# A nanobody against bacterial holo-[acyl-carrier-protein] synthase

The target was bacterial holo-[acyl-carrier-protein] synthase, and the binder was a 119-residue nanobody. All structures here were predicted, and each verdict on binding was computed from them rather than measured.

Target sequence: MIIGLGIDIVDIARLEAIYSRFGRRFLEKIFTPRELSVLPDNALSHIAGRFAAKEAAVKALGTGFSRGIGPQDIETLRNENGDPQLHFLQQAALRAQSLGVARGHLSISHERSVAAAVVVLEA

Starting design: EVQLVESGGGVVQPGGSLRLSCAASGSISSDSVMAWYRQAPGKQRELVALINSKGRTYSADSVKGRFTISRVNAKDTVYLQMNSLRPEDTALYYCYMQKIKNLYGVGYWGQGTLVTVSS

The predicted pose of the binder on its target:
Amino acid sequence: MIIGLGIDIVDIARLEAIYSRFGRRFLEKIFTPRELSVLPDNALSHIAGRFAAKEAAVKALGTGFSRGIGPQDIETLRNENGDPQLHFLQQAALRAQSLGVARGHLSISHERSVAAAVVVLEA
Amino acid sequence: EVQLVESGGGVVQPGGSLRLSCAASGSISSDSVMAWYRQAPGKQRELVALINSKGRTYSADSVKGRFTISRVNAKDTVYLQMNSLRPEDTALYYCYMQKIKNLYGVGYWGQGTLVTVSS
């Protein structure tokens, strides 16, 4: 049973402007230690895709980044097949558990100027 | 459950060195990430350094070249070697371990160890 759906689109140029101002400290506020440990160099489109995924996930939770849920509470890492995997931490984990989320699905796509992500949560 | 206990904090002069240790009561498994965070008075907690299960490391720009994180899985211990210490490094230093379990990640925090850099 599907209990949540979220989609987000990130303008890569707008993200680049933020990154140019704040540098790696921006990444440290958005990404978990596990995400930072595998982040590729000079991967702005990759970063945009991961940020879109975090936005899509909190939309699927029905909260957005609210109620103590921040970007570091949503984790996206690749499995052994290279597919992005979704993990909930902290307040996002509490919200997902309260909704009865048993599985999460994530797909990320890129184009020259945008990154998009879709999240489906099911019981 | 996992408990993390930090040690090695203290008072040191600028330019000095300290080595922080973090002992885990449970195994620091093949899927864990170990990290050091710090929080100075009146400031937000910030990442200092991390090391993943494959030995890849990341360090904040403010400490890059001065601090080195390492782990010894046989001792279930992670270390932070801090060299060329500055007054702005004064903070409470926290050990953090993150593990994954299916859809949910689990994070464990130590109690912190105080580092004071002053003359």

Numbering runs sequentially along each chain, without an antibody scheme. The starting design lay across two neighbouring patches. On the first, binder V33, L50, N52, R56, Y58 and Y96 covered the target's helical stretch from R24 to S37, with framework E46 and D61 forming salt bridges to target R25 and R24. On the second, CDR3 ran along the strand carrying target H87 and F88. Binder L103 and G105 made backbone hydrogen bonds with that F88, and binder Y104 lay against the adjacent helix.

Each variant was built on the baseline, the best design up to that point, and compared with it.

## CDR2 and CDR3 across the two patches

Carrying L50W, the binder formed a predicted interaction far weaker than the baseline's. In CDR2, L50 had rested against target P33, L36 and S37, whereas the tryptophan variant could not be placed reliably. The indole was probably too large for a space that leucine already filled.

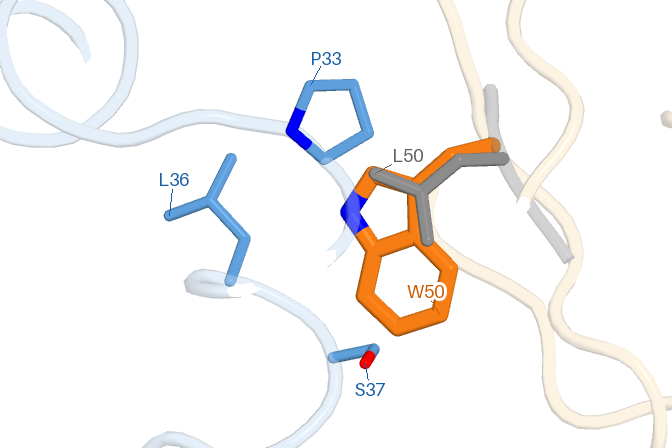
L50W beside target P33, L36 and S37, with the old side chain in gray, the new one in orange and target residues in blue. Each close-up shows one of several predicted models, with close polar atoms joined by dashes; some don't hold up in repeat predictions, and the text doesn't count them.

After Q98L+Y104L, the computed affinity was much lower. These CDR3 residues had reached different areas: Q98 touched target R34 and L89 and hydrogen-bonded to E75, while Y104 lay on F88, A93, A96 and Q97 and bonded to the V101 backbone. Leucine offers neither side-chain hydrogen bond. No dependable pose emerged, and this variant alone could not divide the blame.

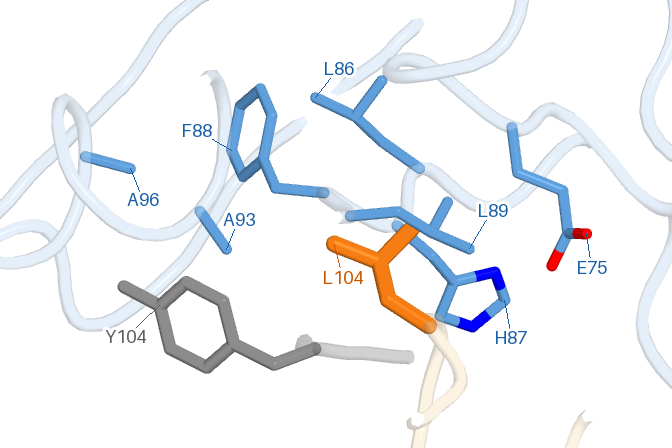
Y104L laid onto the earlier design's pose, near target H87, F88, L89, A93 and A96.

Consider R56S, which was predicted to hurt binding. The CDR2 arginine had donated a hydrogen bond to the backbone of target S37. Serine was probably too short to do the same, although the variant's placement was too uncertain to confirm that.

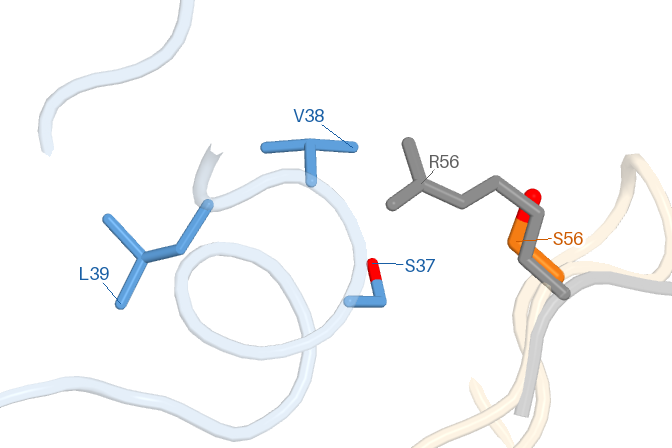
R56S beside target S37, V38 and L39.

## CDR3 along the H87–F88 strand

With G105Y engineered in, the target was expected to find the binder a far looser partner. G105 had paired its backbone with that of target F88, and the variant had no trustworthy pose. Glycine permits close approach and unusual backbone angles, and a tyrosine may have obstructed either.

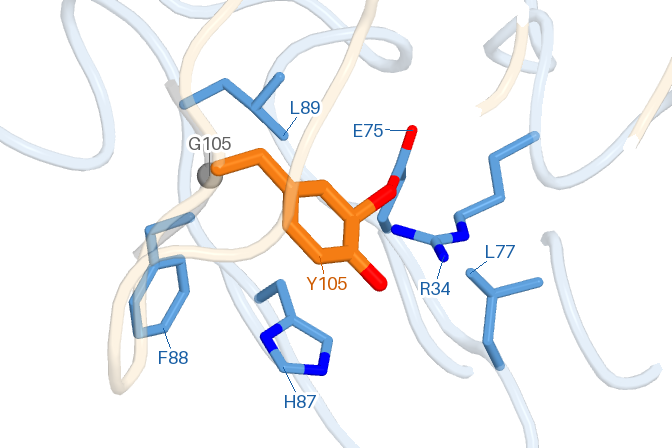
G105Y among target R34, E75, L77, H87, F88 and L89.

The model suggested that N102D left affinity higher than before. N102 had only grazed target H87, while D102 hydrogen-bonded to it through the binder's backbone. Since the carboxylate made no evident contact, the gain may have come from a better-settled loop. N102D entered the baseline.

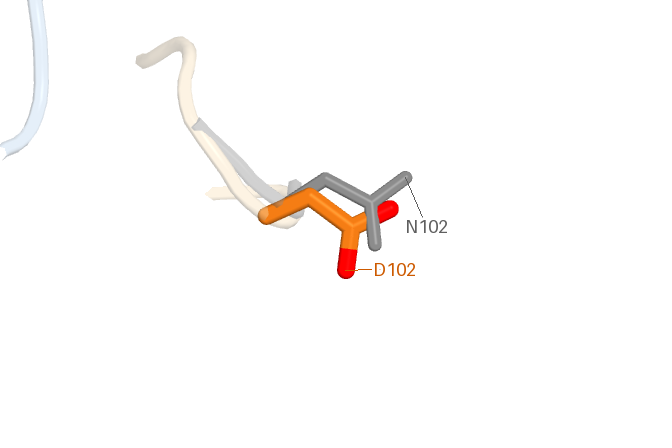
N102D, with no target residue close enough to be drawn.

Carrying Y104F, the binder made a weaker modelled interaction than the baseline. The ring still lay on target F88, A93 and Q97, but the contact with A96 and the hydrogen bond to the V101 backbone were gone. Losing the hydroxyl plausibly explained the cost in this background, and tyrosine stayed.

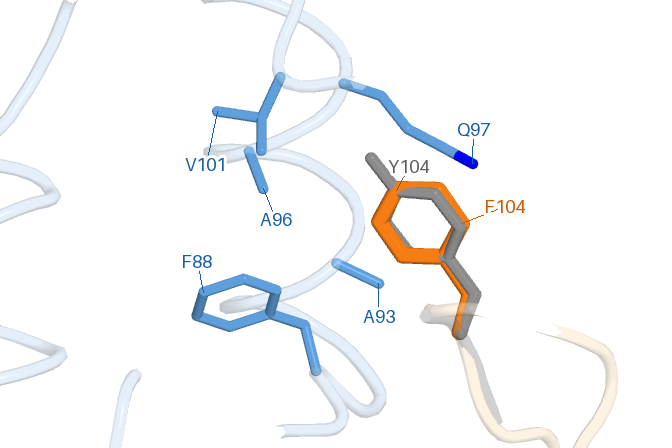
Y104F against target F88, A93, A96, Q97 and V101.

After D102Y, predicted affinity was lower. The backbone hydrogen bond to target H87 disappeared, and the tyrosine merely brushed H87, A102 and R103. The extra bulk apparently found no surface on which to make up the loss.

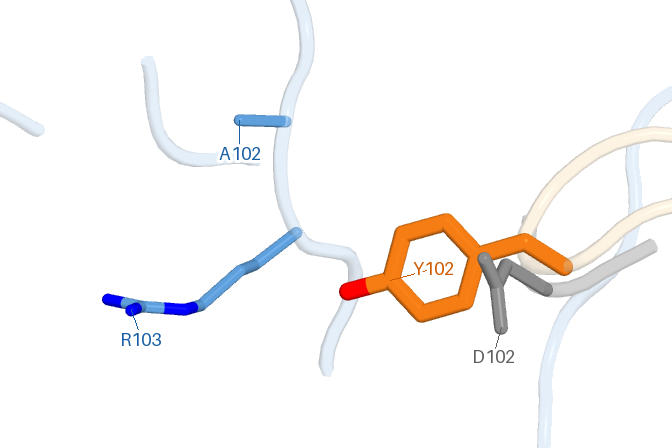
D102Y near target A102 and R103.

Consider D102P, which severely hurt binding in the prediction. D102 had engaged target H87 through its backbone, and the proline variant settled into no clear pose. Proline lacks an amide hydrogen and restricts the chain, so it probably disturbed the loop just ahead of the strand pairing. Aspartate was retained.

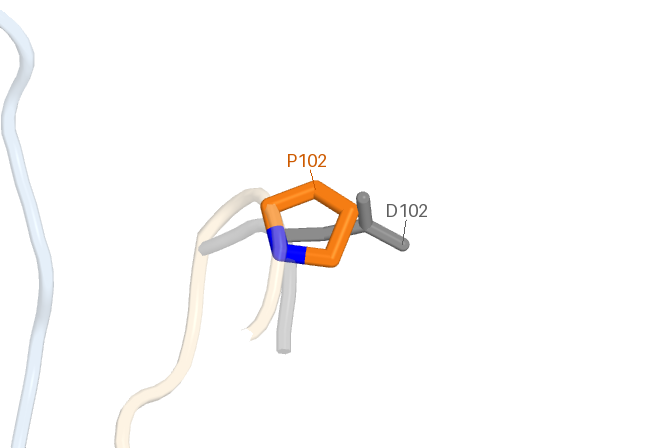
D102P, with no target residue near enough to appear.

## Around target R34 and the helix beside F88

With Q98E built in, the target was expected to find the binder a tighter partner. The glutamate formed a salt bridge with target R34, added a hydrogen bond to it from the binder's backbone and kept the L89 contact. Binder A35 also came to rest on target P33. The old hydrogen bond to target E75 gave way to a close approach of like charges, but pairing with the arginine seemed to outweigh that. Q98E joined N102D in the baseline.

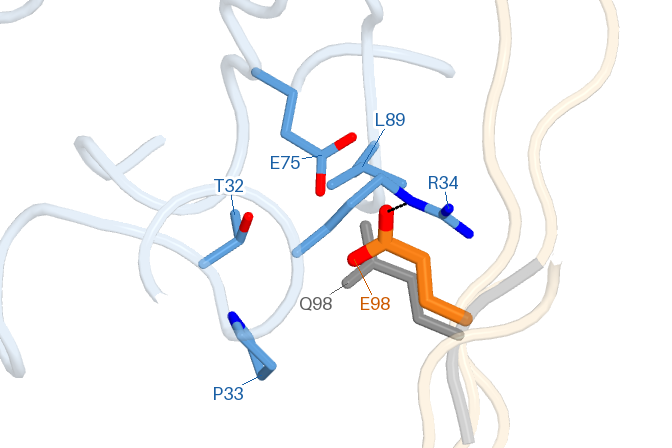
Q98E among target T32, P33, R34, E75 and L89.

The model suggested that Y104L left affinity about where it was. Leucine kept target A93 and Q97 but gave up F88, A96 and the V101 hydrogen bond. Elsewhere, binder D31 gained a salt bridge with target R34, while binder I100 lost contact with that arginine. These shifts may have balanced out. The edit was not kept, though its tolerance here cast suspicion on Q98L in the earlier pair, albeit in a different background.

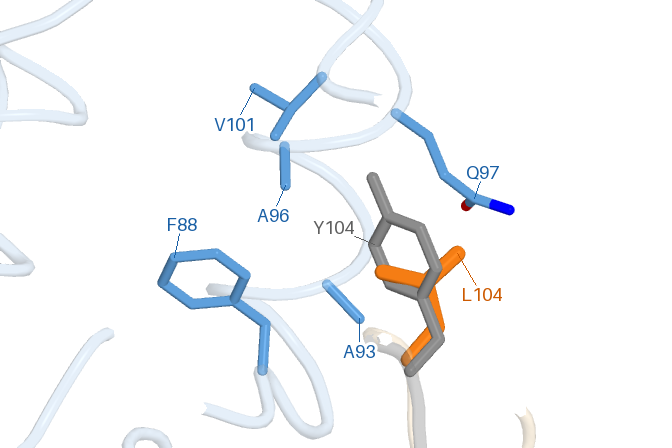
Y104L against target F88, A93, A96, Q97 and V101.

Carrying Y104F+G107E, the binder formed a stronger predicted interaction than the baseline. F104 again lay on target F88, A93 and Q97 without the V101 bond. Farther along CDR3, G107 had scarcely reached target Q90, whereas E107 hydrogen-bonded to it and rested on L89. Binder Y58 lost its hydrogen bond to target R24. The new contacts at 107 were a plausible source of the gain, but G107E was never tried alone, and Y104F had been tested singly only before Q98E. Both edits were carried forward.

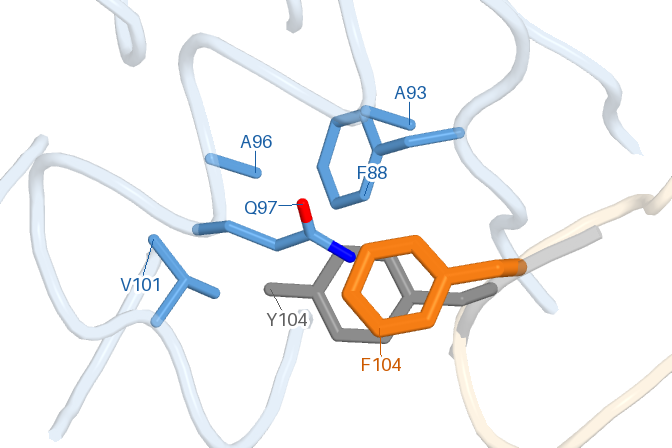
Y104F, from the Y104F+G107E variant, beside target F88, A93, A96, Q97 and V101.

After S32E, the computed affinity was essentially the same. This CDR1 position made only glancing contact with target R34 as either serine or glutamate. No salt bridge formed, so placing an acid near the arginine was apparently not enough. Serine stayed.

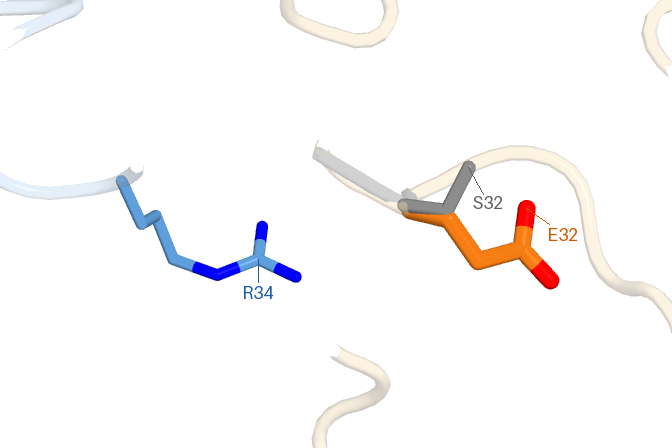
S32E near target R34.

## The helical face and the CDR3 tip

Consider Y58S+E98M, which was predicted to damage binding heavily. In CDR2, Y58 had covered target R24, E28 and L36 and hydrogen-bonded to E28, while E98 had held the salt bridge with target R34. Serine removed a broad ring and methionine removed the charge. The variant could not be positioned reliably, and either loss could have been responsible.

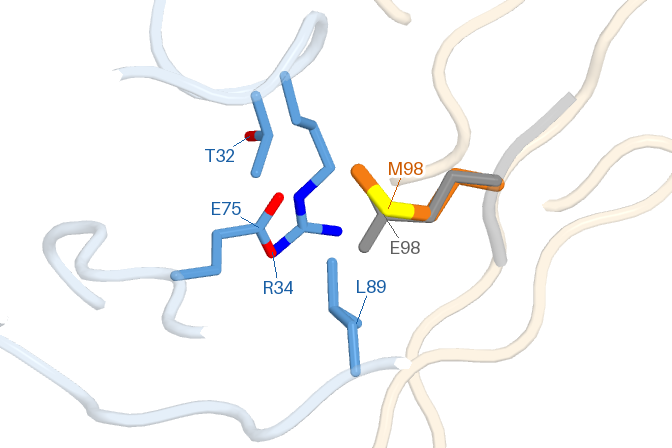
E98M, from the Y58S+E98M variant, among target T32, R34, E75 and L89.

With L103G+F104P introduced, the target was expected to find a much looser partner. Binder L103 had paired with the backbone of target F88 and touched V101, A102 and R103, while F104 had lain on F88, A93 and Q97. No credible pose remained. Together the edits removed much hydrophobic surface and changed the backbone's preferences, which probably undid the strand pairing.

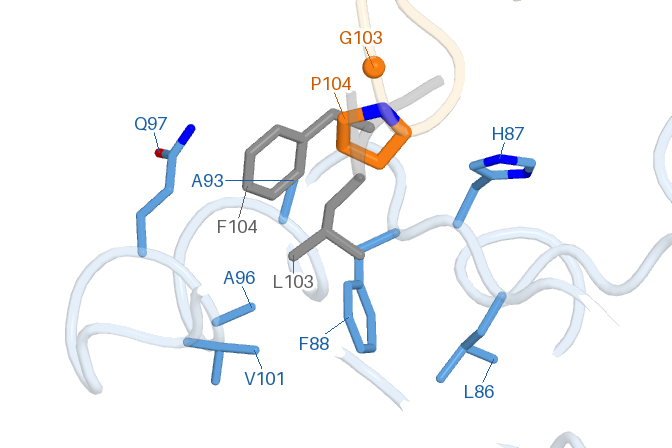
L103G+F104P laid onto the earlier design's pose, near target H87, F88, A93, Q97 and V101.

The model suggested that Y58K left affinity roughly unchanged. Lysine gave up the ring's contacts with target R24 and E28, but stayed on L36 and hydrogen-bonded to the backbones of L36 and L39. Binder R56 meanwhile lost its own bond to the L39 backbone. A long donor side chain seemed able to substitute for the ring, though without net gain, and Y58 remained.

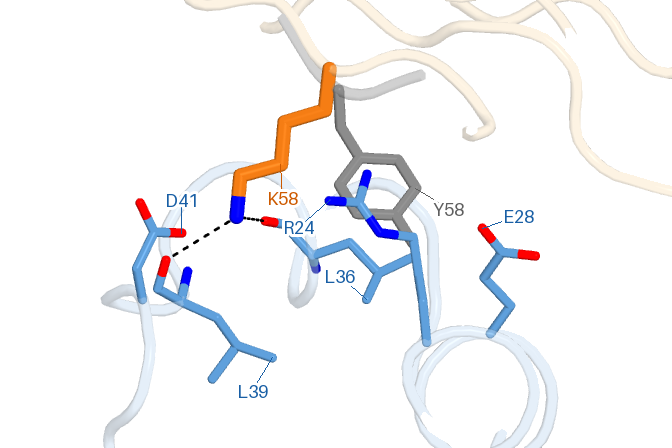
Y58K among target R24, E28, L36, L39 and D41.

Carrying L103M, the binder formed a modelled interaction that about matched the baseline's. Methionine preserved the backbone bond with target F88 and the contacts with V101 and R103, and traded packing on A102 for packing on F88. One flexible hydrophobic side chain appeared to serve as well as the other, so leucine stayed.

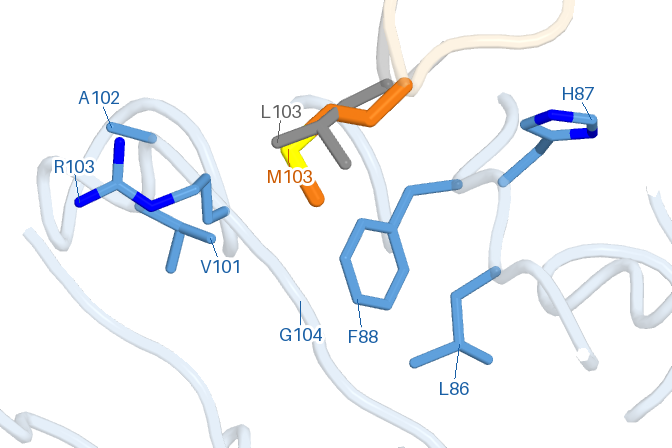
L103M beside target H87, F88, V101, A102 and R103.

After V33D+Y96I, predicted affinity was far lower. Binder V33 in CDR1 and Y96 in CDR3 had both rested on target P33. D33 formed a salt bridge with target R34 but left the proline, and I96 made no lasting contact. Binder A35 and Y37 also came off P33, and binder D31 lost its backbone bond to R34.

In exchange, binder L47 reached target P33, L50 reached R34, and Y58 regained its bond to R24. Neither these contacts nor the salt bridge compensated. Disrupted packing around the proline was the likely cause, although the two edits could not be separated.

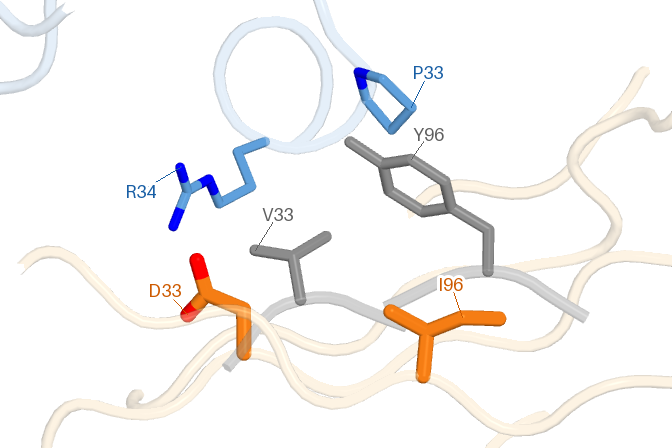
V33D+Y96I beside target P33 and R34.

Consider E98A+L103E, which sharply hurt binding in the prediction. A98 hardly reached target R34, losing both the salt bridge and the backbone bond. E103 made a backbone hydrogen bond to target H87, but lost the pairing with F88 and the packing on V101, A102 and R103.

Binder A35 and Y37 also left target P33. In CDR2, N52 gained a bond to the backbone of target S37, while R56 exchanged its S37 bond for one to V38. With both patches disturbed, neither edit could be singled out, and neither was kept.

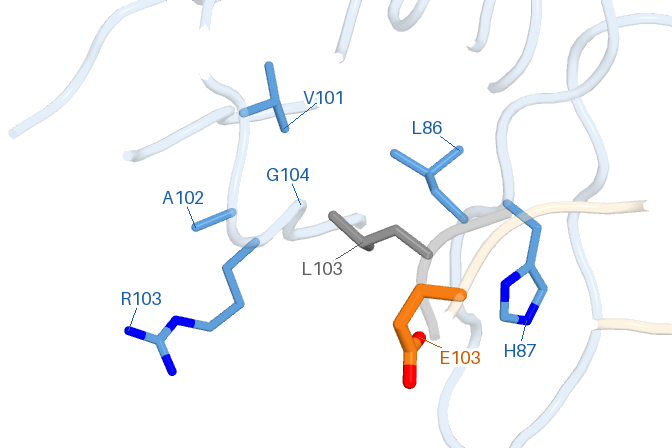
L103E, from the E98A+L103E variant, near target L86, H87, V101, A102 and R103.

## The design as a whole

The best design carried Q98E+N102D+Y104F+G107E, all in CDR3. Its predicted binding was far better than that of the starting design, and its interface was modelled with confidence.

Final design: EVQLVESGGGVVQPGGSLRLSCAASGSISSDSVMAWYRQAPGKQRELVALINSKGRTYSADSVKGRFTISRVNAKDTVYLQMNSLRPEDTALYYCYMEKIKDLFGVEYWGQGTLVTVSS

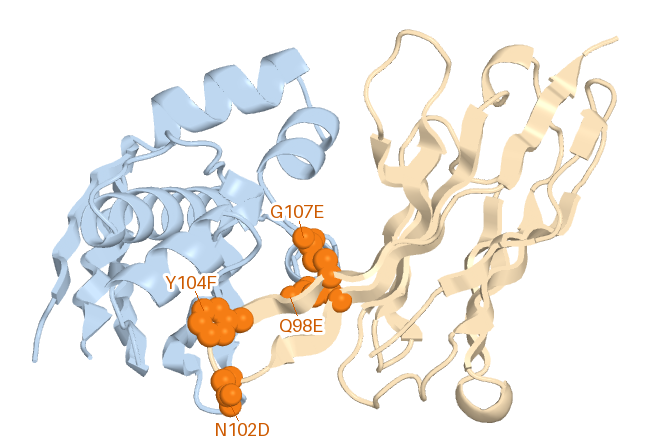
The whole final complex, with the target in pale blue, the binder in pale orange and the side chains that differ from the start as orange spheres.

## What this target wants from a binder

On the helical face, the predictions favor a snug, largely nonpolar cover for target P33, supplied here by binder V33, A35, Y37, L50 and Y96. Tryptophan at 50 and the V33D+Y96I pair are best avoided. Long hydrogen-bond donors suit the backbone around target L36 to L39: arginine outperformed serine at binder 56, and either tyrosine or lysine served at 58.

At target R34, they favor a well-placed acid. Glutamate at binder 98 improved predicted binding despite nearby target E75, and every variant with a nonpolar residue there did far worse, though each had a second edit. Extra acid at binder 32 added nothing.

Along the strand, they favor intact backbone pairing between target F88 and binder 103 and 105, with leucine or methionine at 103 and glycine at 105. Position 104 suited a hydrophobic side chain against target A93 and Q97, but the choice among tyrosine, phenylalanine and leucine appeared to depend on the background. Aspartate was the best residue tried at binder 102, probably acting through loop shape. Glutamate at 107, reaching target L89 and Q90, is worth keeping together with F104. The predictions argue against proline in this stretch, against bulk at 102 or 105, and against any change that gives up the F88 pairing.